The binder covers a patch of a multi-ubiquitin domain-containing protein from Pseudomonadota, where strands and their neighbouring loops present a phenylalanine, a proline and glycines among many charged side chains.

Target sequence: MGDKQNGHQETYFFFVGGKKYETDQPVLTGLQIKARVADWDSSHDLVLEGRGNDPDRLIGDDERVPLDKDKGPLRFSSAPKASFG

Starting binder, a 79-residue minibinder: SPEARRRALERRYKRELERVVKKFGSKFRADMVIVDEDDGIDPGFFLSSGKYEMLEISRKGKSFDEVMREIEERLRELQ

At the outset, the binder's strands lay M32, I34, F46, Y52 and M54 across the target's F15, G18, K71 to P73, and R75, while its first helix forms salt bridges with the target's E49, D56 and R75. All structures and outcomes here are computed by prediction rather than measured. Each mutant is made from the best design so far and compared with it.

## Mutant 1: D42N

With D42N, interaction with the target is predicted to be strongly favoured. The aspartate, on the binder's second strand, only grazes the target's F15, whereas the asparagine rests against it. A neutral amide is probably easier than a carboxylate to shield from water beside an aromatic ring. Elsewhere, binder E37 gains a backbone-to-backbone hydrogen bond with the target's G18, while binder R6 and I34 lose contact with the target's G17 and G18, respectively. D42N is carried forward.

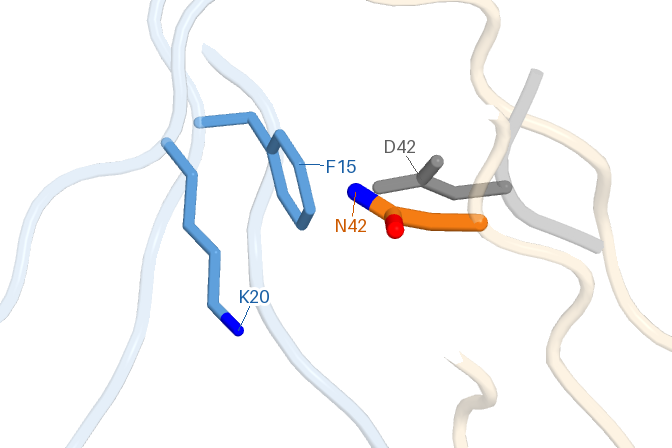
D42N beside the target's F15 and K20, with the old side chain in gray, the new one in orange and target residues in blue. The close-ups each come from a single predicted structure, whose polar contacts are dashed; the text goes by what most predictions agree on, which may be fewer bonds.

## Mutant 2: G40N

G40N is computed to be beneficial. Neither glycine nor asparagine makes steady contact with the target from this second-strand position, but binder Y52 now also reaches the target's D70 and K71. The effect may be indirect, perhaps through restricting a flexible backbone. G40N is kept.

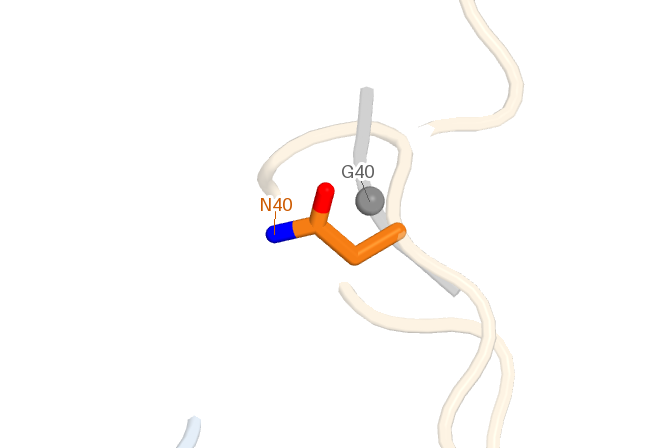
G40N, with no target residue near enough to be drawn.

## Mutant 3: I34Q

Taken on its own, I34Q appears to disfavour predicted binding strongly. The isoleucine, on the binder's first strand, lies against the target's F15 and R75. Glutamine still touches F15 and hydrogen-bonds to the target's R75 and G17 backbone, but binder N42 loses F15 and binder R7 no longer lies against R75. The new hydrogen bonds apparently cannot replace the fit of a branched hydrocarbon.

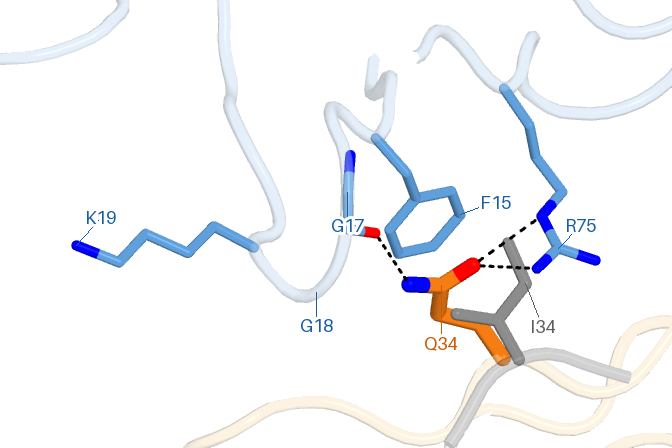
I34Q with the target's F15, G17, G18, K19 and R75.

## Mutant 4: Y52L

The computed verdict on Y52L is greatly reduced binding. From the binder's third strand, tyrosine spans the target loop from D70 to P73. Leucine reaches only G72 and P73, and binder F46 also loses the target's K71. A broad, flat ring seems to cover this loop in a way that a shorter aliphatic side chain cannot.

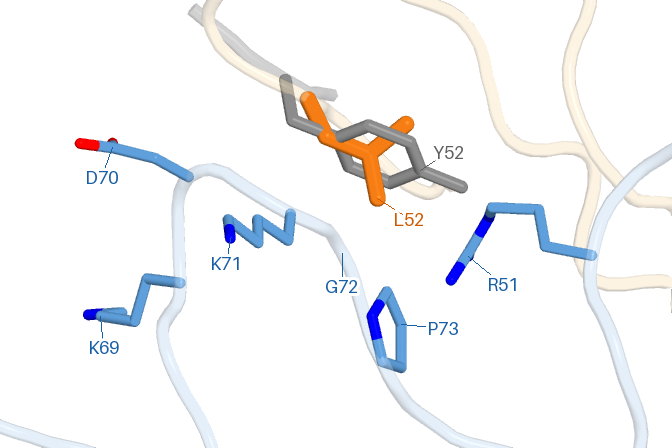
Y52L with the target's R51 and the loop from K69 to P73.

## Mutant 5: E10P

With E10P, the modelled interaction is strongly disfavoured. The glutamate, in the binder's first helix, forms a salt bridge with the target's R75, while proline has no lasting contact. Binder R7 also leaves R75, and binder Y52 leaves the target's K71. Proline removes the charge and tends to distort helices, and either could matter.

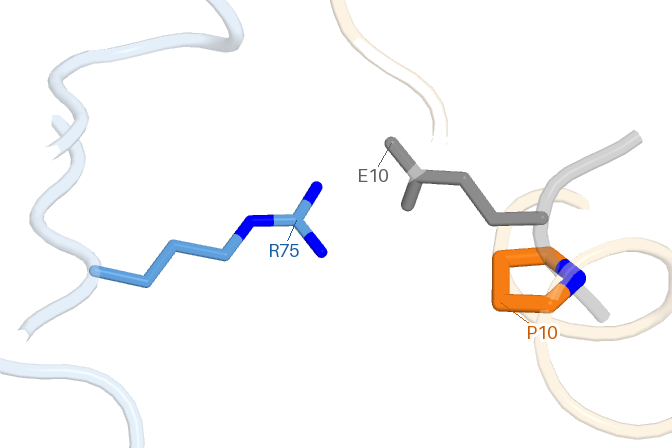
E10P near the target's R75.

## Mutant 6: E10Y

E10Y comes out as highly detrimental in the prediction. The model cannot place this binder on the target reliably, so there are no new contacts to interpret. Tyrosine is far easier on a helix than proline, which suggests that the shared problem is losing the salt bridge to the target's R75.

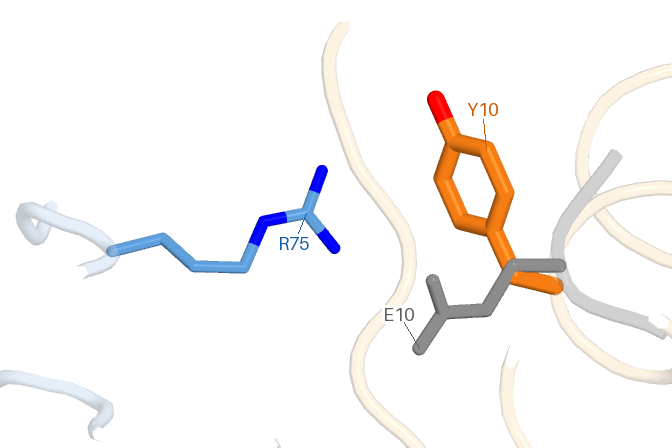
E10Y near the target's R75.

## Mutant 7: R7E

By itself, R7E appears to weaken predicted binding sharply. The arginine, about a helical turn from binder E10, pairs with the target's E49 and lies along the target's R75 despite their like charges. Glutamate might seem a natural partner for R75, yet it makes no steady target contact. The helix probably needs a positive charge here to meet E49.

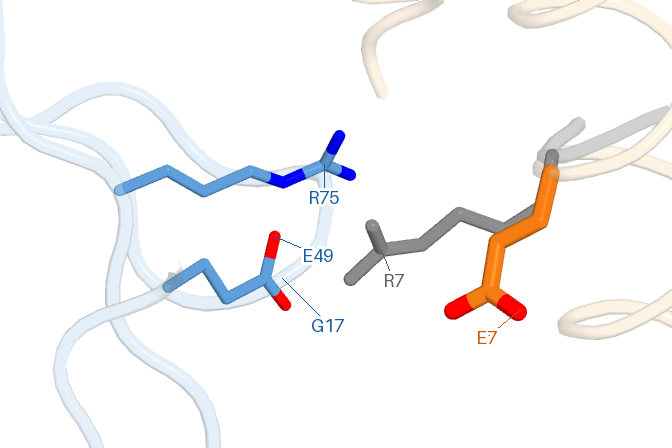
R7E with the target's G17, E49 and R75.

## Mutant 8: E10N/E37S

The verdict on E10N/E37S is much lower predicted binding. Asparagine at binder position 10 gives up the salt bridge with the target's R75. Serine in the binder's loop loses what E37 provides: a backbone hydrogen bond to the target's G18 and close contact with G18 and K19. The binder shifts, and its R7 moves off R75 to pair with the target's D56. The result fits the other position 10 mutants, so the separate cost of E37S is unknown.

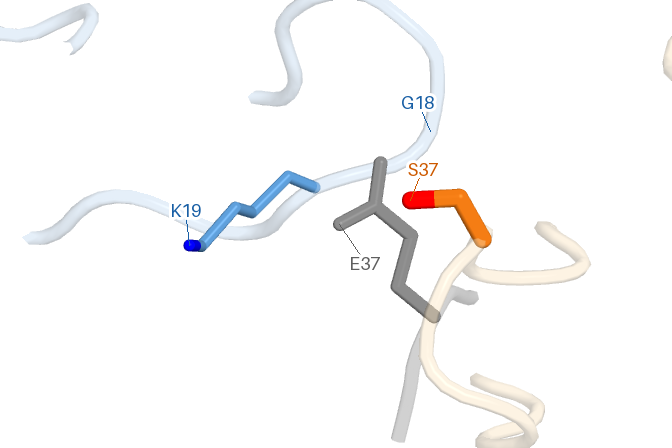
E37S with the target's G18 and K19.

## Mutant 9: E18D

With E18D, the interaction is expected to be essentially unaffected. Neither residue at this position in the binder's first helix holds a contact with the target, and the charge is conserved. The best design so far retains E18.

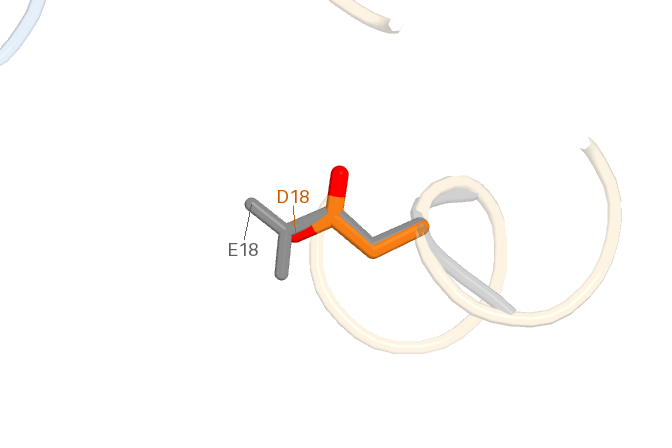
E18D, with no target residue close enough to show.

## Mutant 10: I34K/F46W

I34K/F46W is predicted to be severely detrimental. No reliable bound arrangement emerges to compare with the old one, in which binder I34 meets the target's F15 and R75, and binder F46 meets its K71. Lysine would put a positive charge beside R75 and tryptophan would add bulk, but their effects cannot be separated.

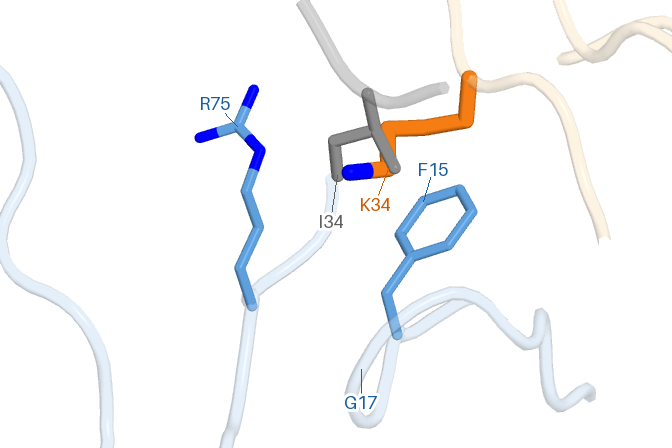
I34K with the target's F15, G17 and R75.

## Mutant 11: E56Q

Taken alone, E56Q appears neutral for predicted binding. The glutamate, in a binder loop, forms a salt bridge with the target's K20, which glutamine merely brushes. This pair evidently contributes little, perhaps because water competes for both charges. E56 stays.

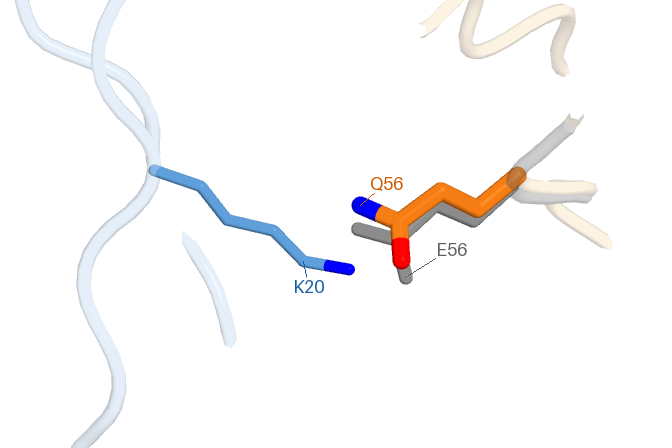
E56Q near the target's K20.

## Mutant 12: V33I/N42D

The modelled verdict on V33I/N42D is reduced binding. At position 33 on the binder's first strand, both side chains only skim the target's R75. At binder position 42, aspartate keeps contact with the target's F15 and turns a hydrogen bond with its K20 into a salt bridge. Binder M32 gains the target's P73, while binder Y52 loses K71. Given mutant 1, the aspartate is the likelier cause, though V33I is not tested alone.

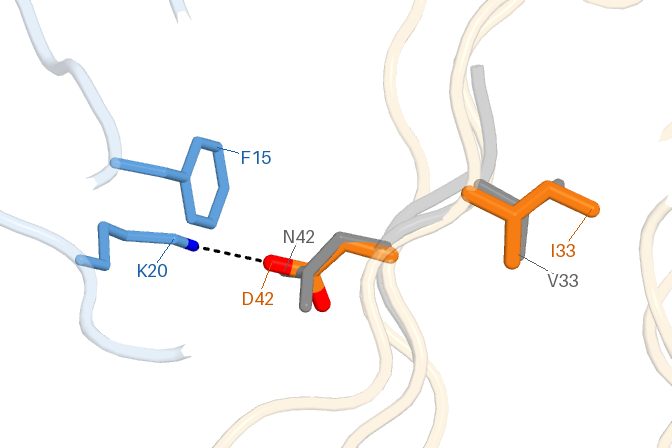
V33I/N42D with the target's F15 and K20.

## Mutant 13: I34Y/N42D

With I34Y/N42D, interaction is predicted to be heavily disfavoured. Tyrosine at binder position 34 keeps the target's F15 and R75, reaches its P73 and hydrogen-bonds to that residue's backbone. Binder D42 again pairs with the target's K20, and binder Y52 again loses K71. The contacts mostly look richer and do not explain the size of the drop, which could come from either substitution.

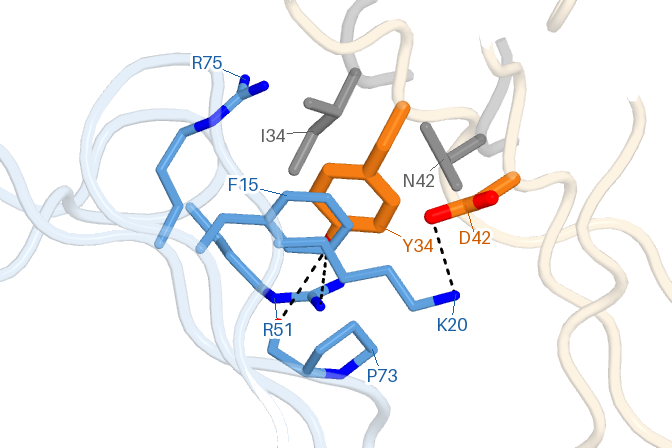
I34Y/N42D with the target's F15, K20, R51, P73 and R75.

## Mutant 14: M32I/I41V

M32I/I41V is computed to be beneficial. Methionine on the binder's first strand has only marginal contact with the target's R51 and P73, whereas isoleucine settles against R51. Binder position 41, on the second strand, has no steady target contact before or after, and binder F46 loses the target's K71. Branched isoleucine suits a strand and may fit the arginine's hydrocarbon stem well, but the gain belongs to the pair. Both substitutions are carried forward.

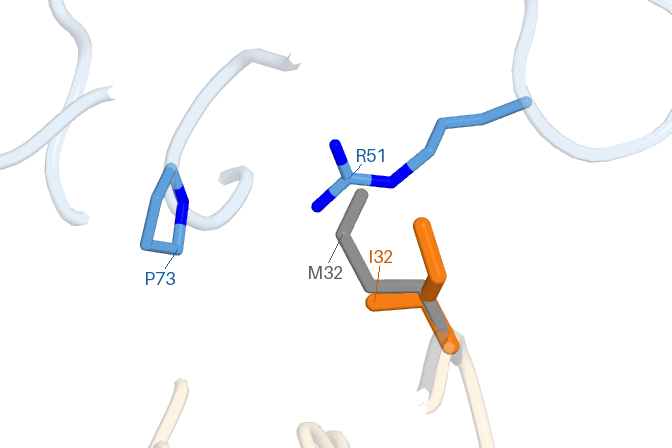
M32I with the target's R51 and P73.

## Mutant 15: I32Y

On its own, I32Y appears to disfavour predicted binding. Tyrosine keeps the contact with the target's R51 and adds a hydrogen bond to its P73 backbone, so the contacts give no clear reason. Possibly the ring is too bulky for this spot. I32 stays.

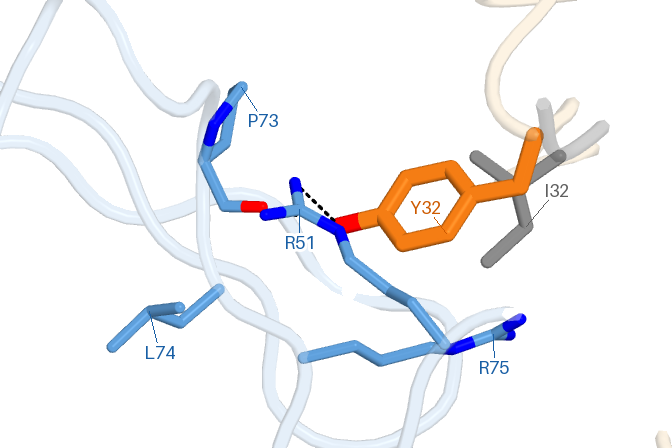
I32Y with the target's R51, P73, L74 and R75.

## Mutant 16: N42D

The computed verdict on N42D is greatly reduced binding. Binder position 42 goes from firm to glancing contact with the target's F15, and the binder shifts: its E37 no longer nestles against the target's G18, and its Y52 loses D70. Every return to aspartate fares worse, even where it touches F15 and pairs with the target's K20, so the charge itself is probably unwelcome.

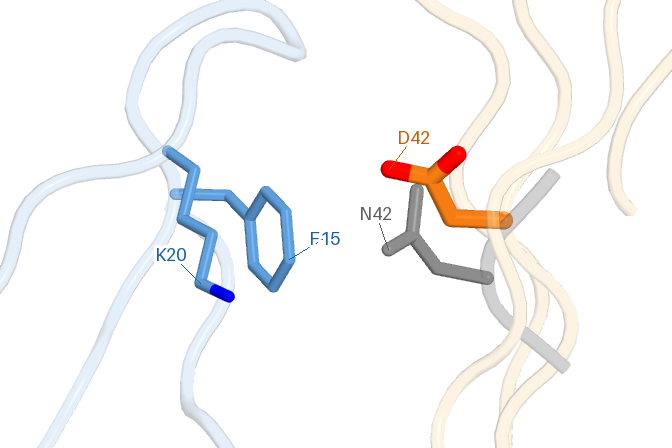
N42D with the target's F15 and K20.

## What this target wants

The best design overall is mutant 14, which carries M32I/G40N/I41V/D42N. It is predicted to bind far better than the start, with a confidently modelled interface.

Final binder: SPEARRRALERRYKRELERVVKKFGSKFRADIVIVDEDDNVNPGFFLSSGKYEMLEISRKGKSFDEVMREIEERLRELQ

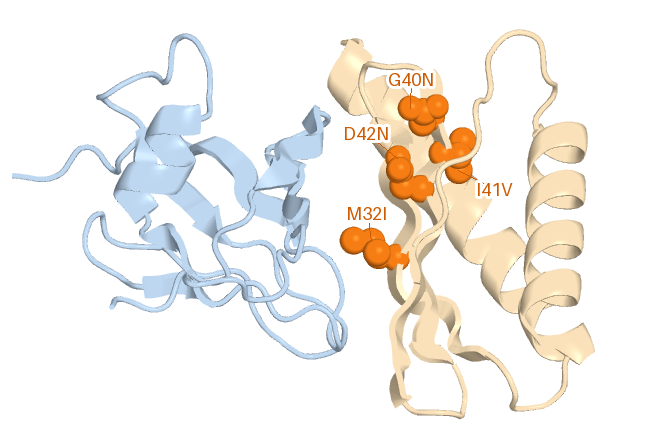
The whole final complex, with the target in pale blue, the binder in pale orange and side chains that differ from the start as orange spheres.

The predictions favour uncharged side chains around the target's F15: a branched hydrophobe at binder position 34 and a neutral amide at 42. They also favour a broad aromatic ring at binder position 52, covering the target's D70 to P73. On the binder's helix, they favour a positive R7 facing the target's E49 and a negative E10 facing its R75.

Isoleucine at binder position 32, against the target's R51, is preferred to tyrosine, though its advantage over methionine is seen only together with I41V. Asparagine at binder position 40 helps without steady target contact. Binder E37 holds the target's G18 and K19, but its own contribution is untested, while binder positions 18 and 56 tolerate conservative changes.

The predictions argue against aspartate at binder position 42, glutamine at 34, leucine at 52, and removing or reversing the charges at 7 and 10. An extra hydrogen bond or salt bridge is not enough reason to accept a substitution here, since several mutants gain one and still lose predicted affinity.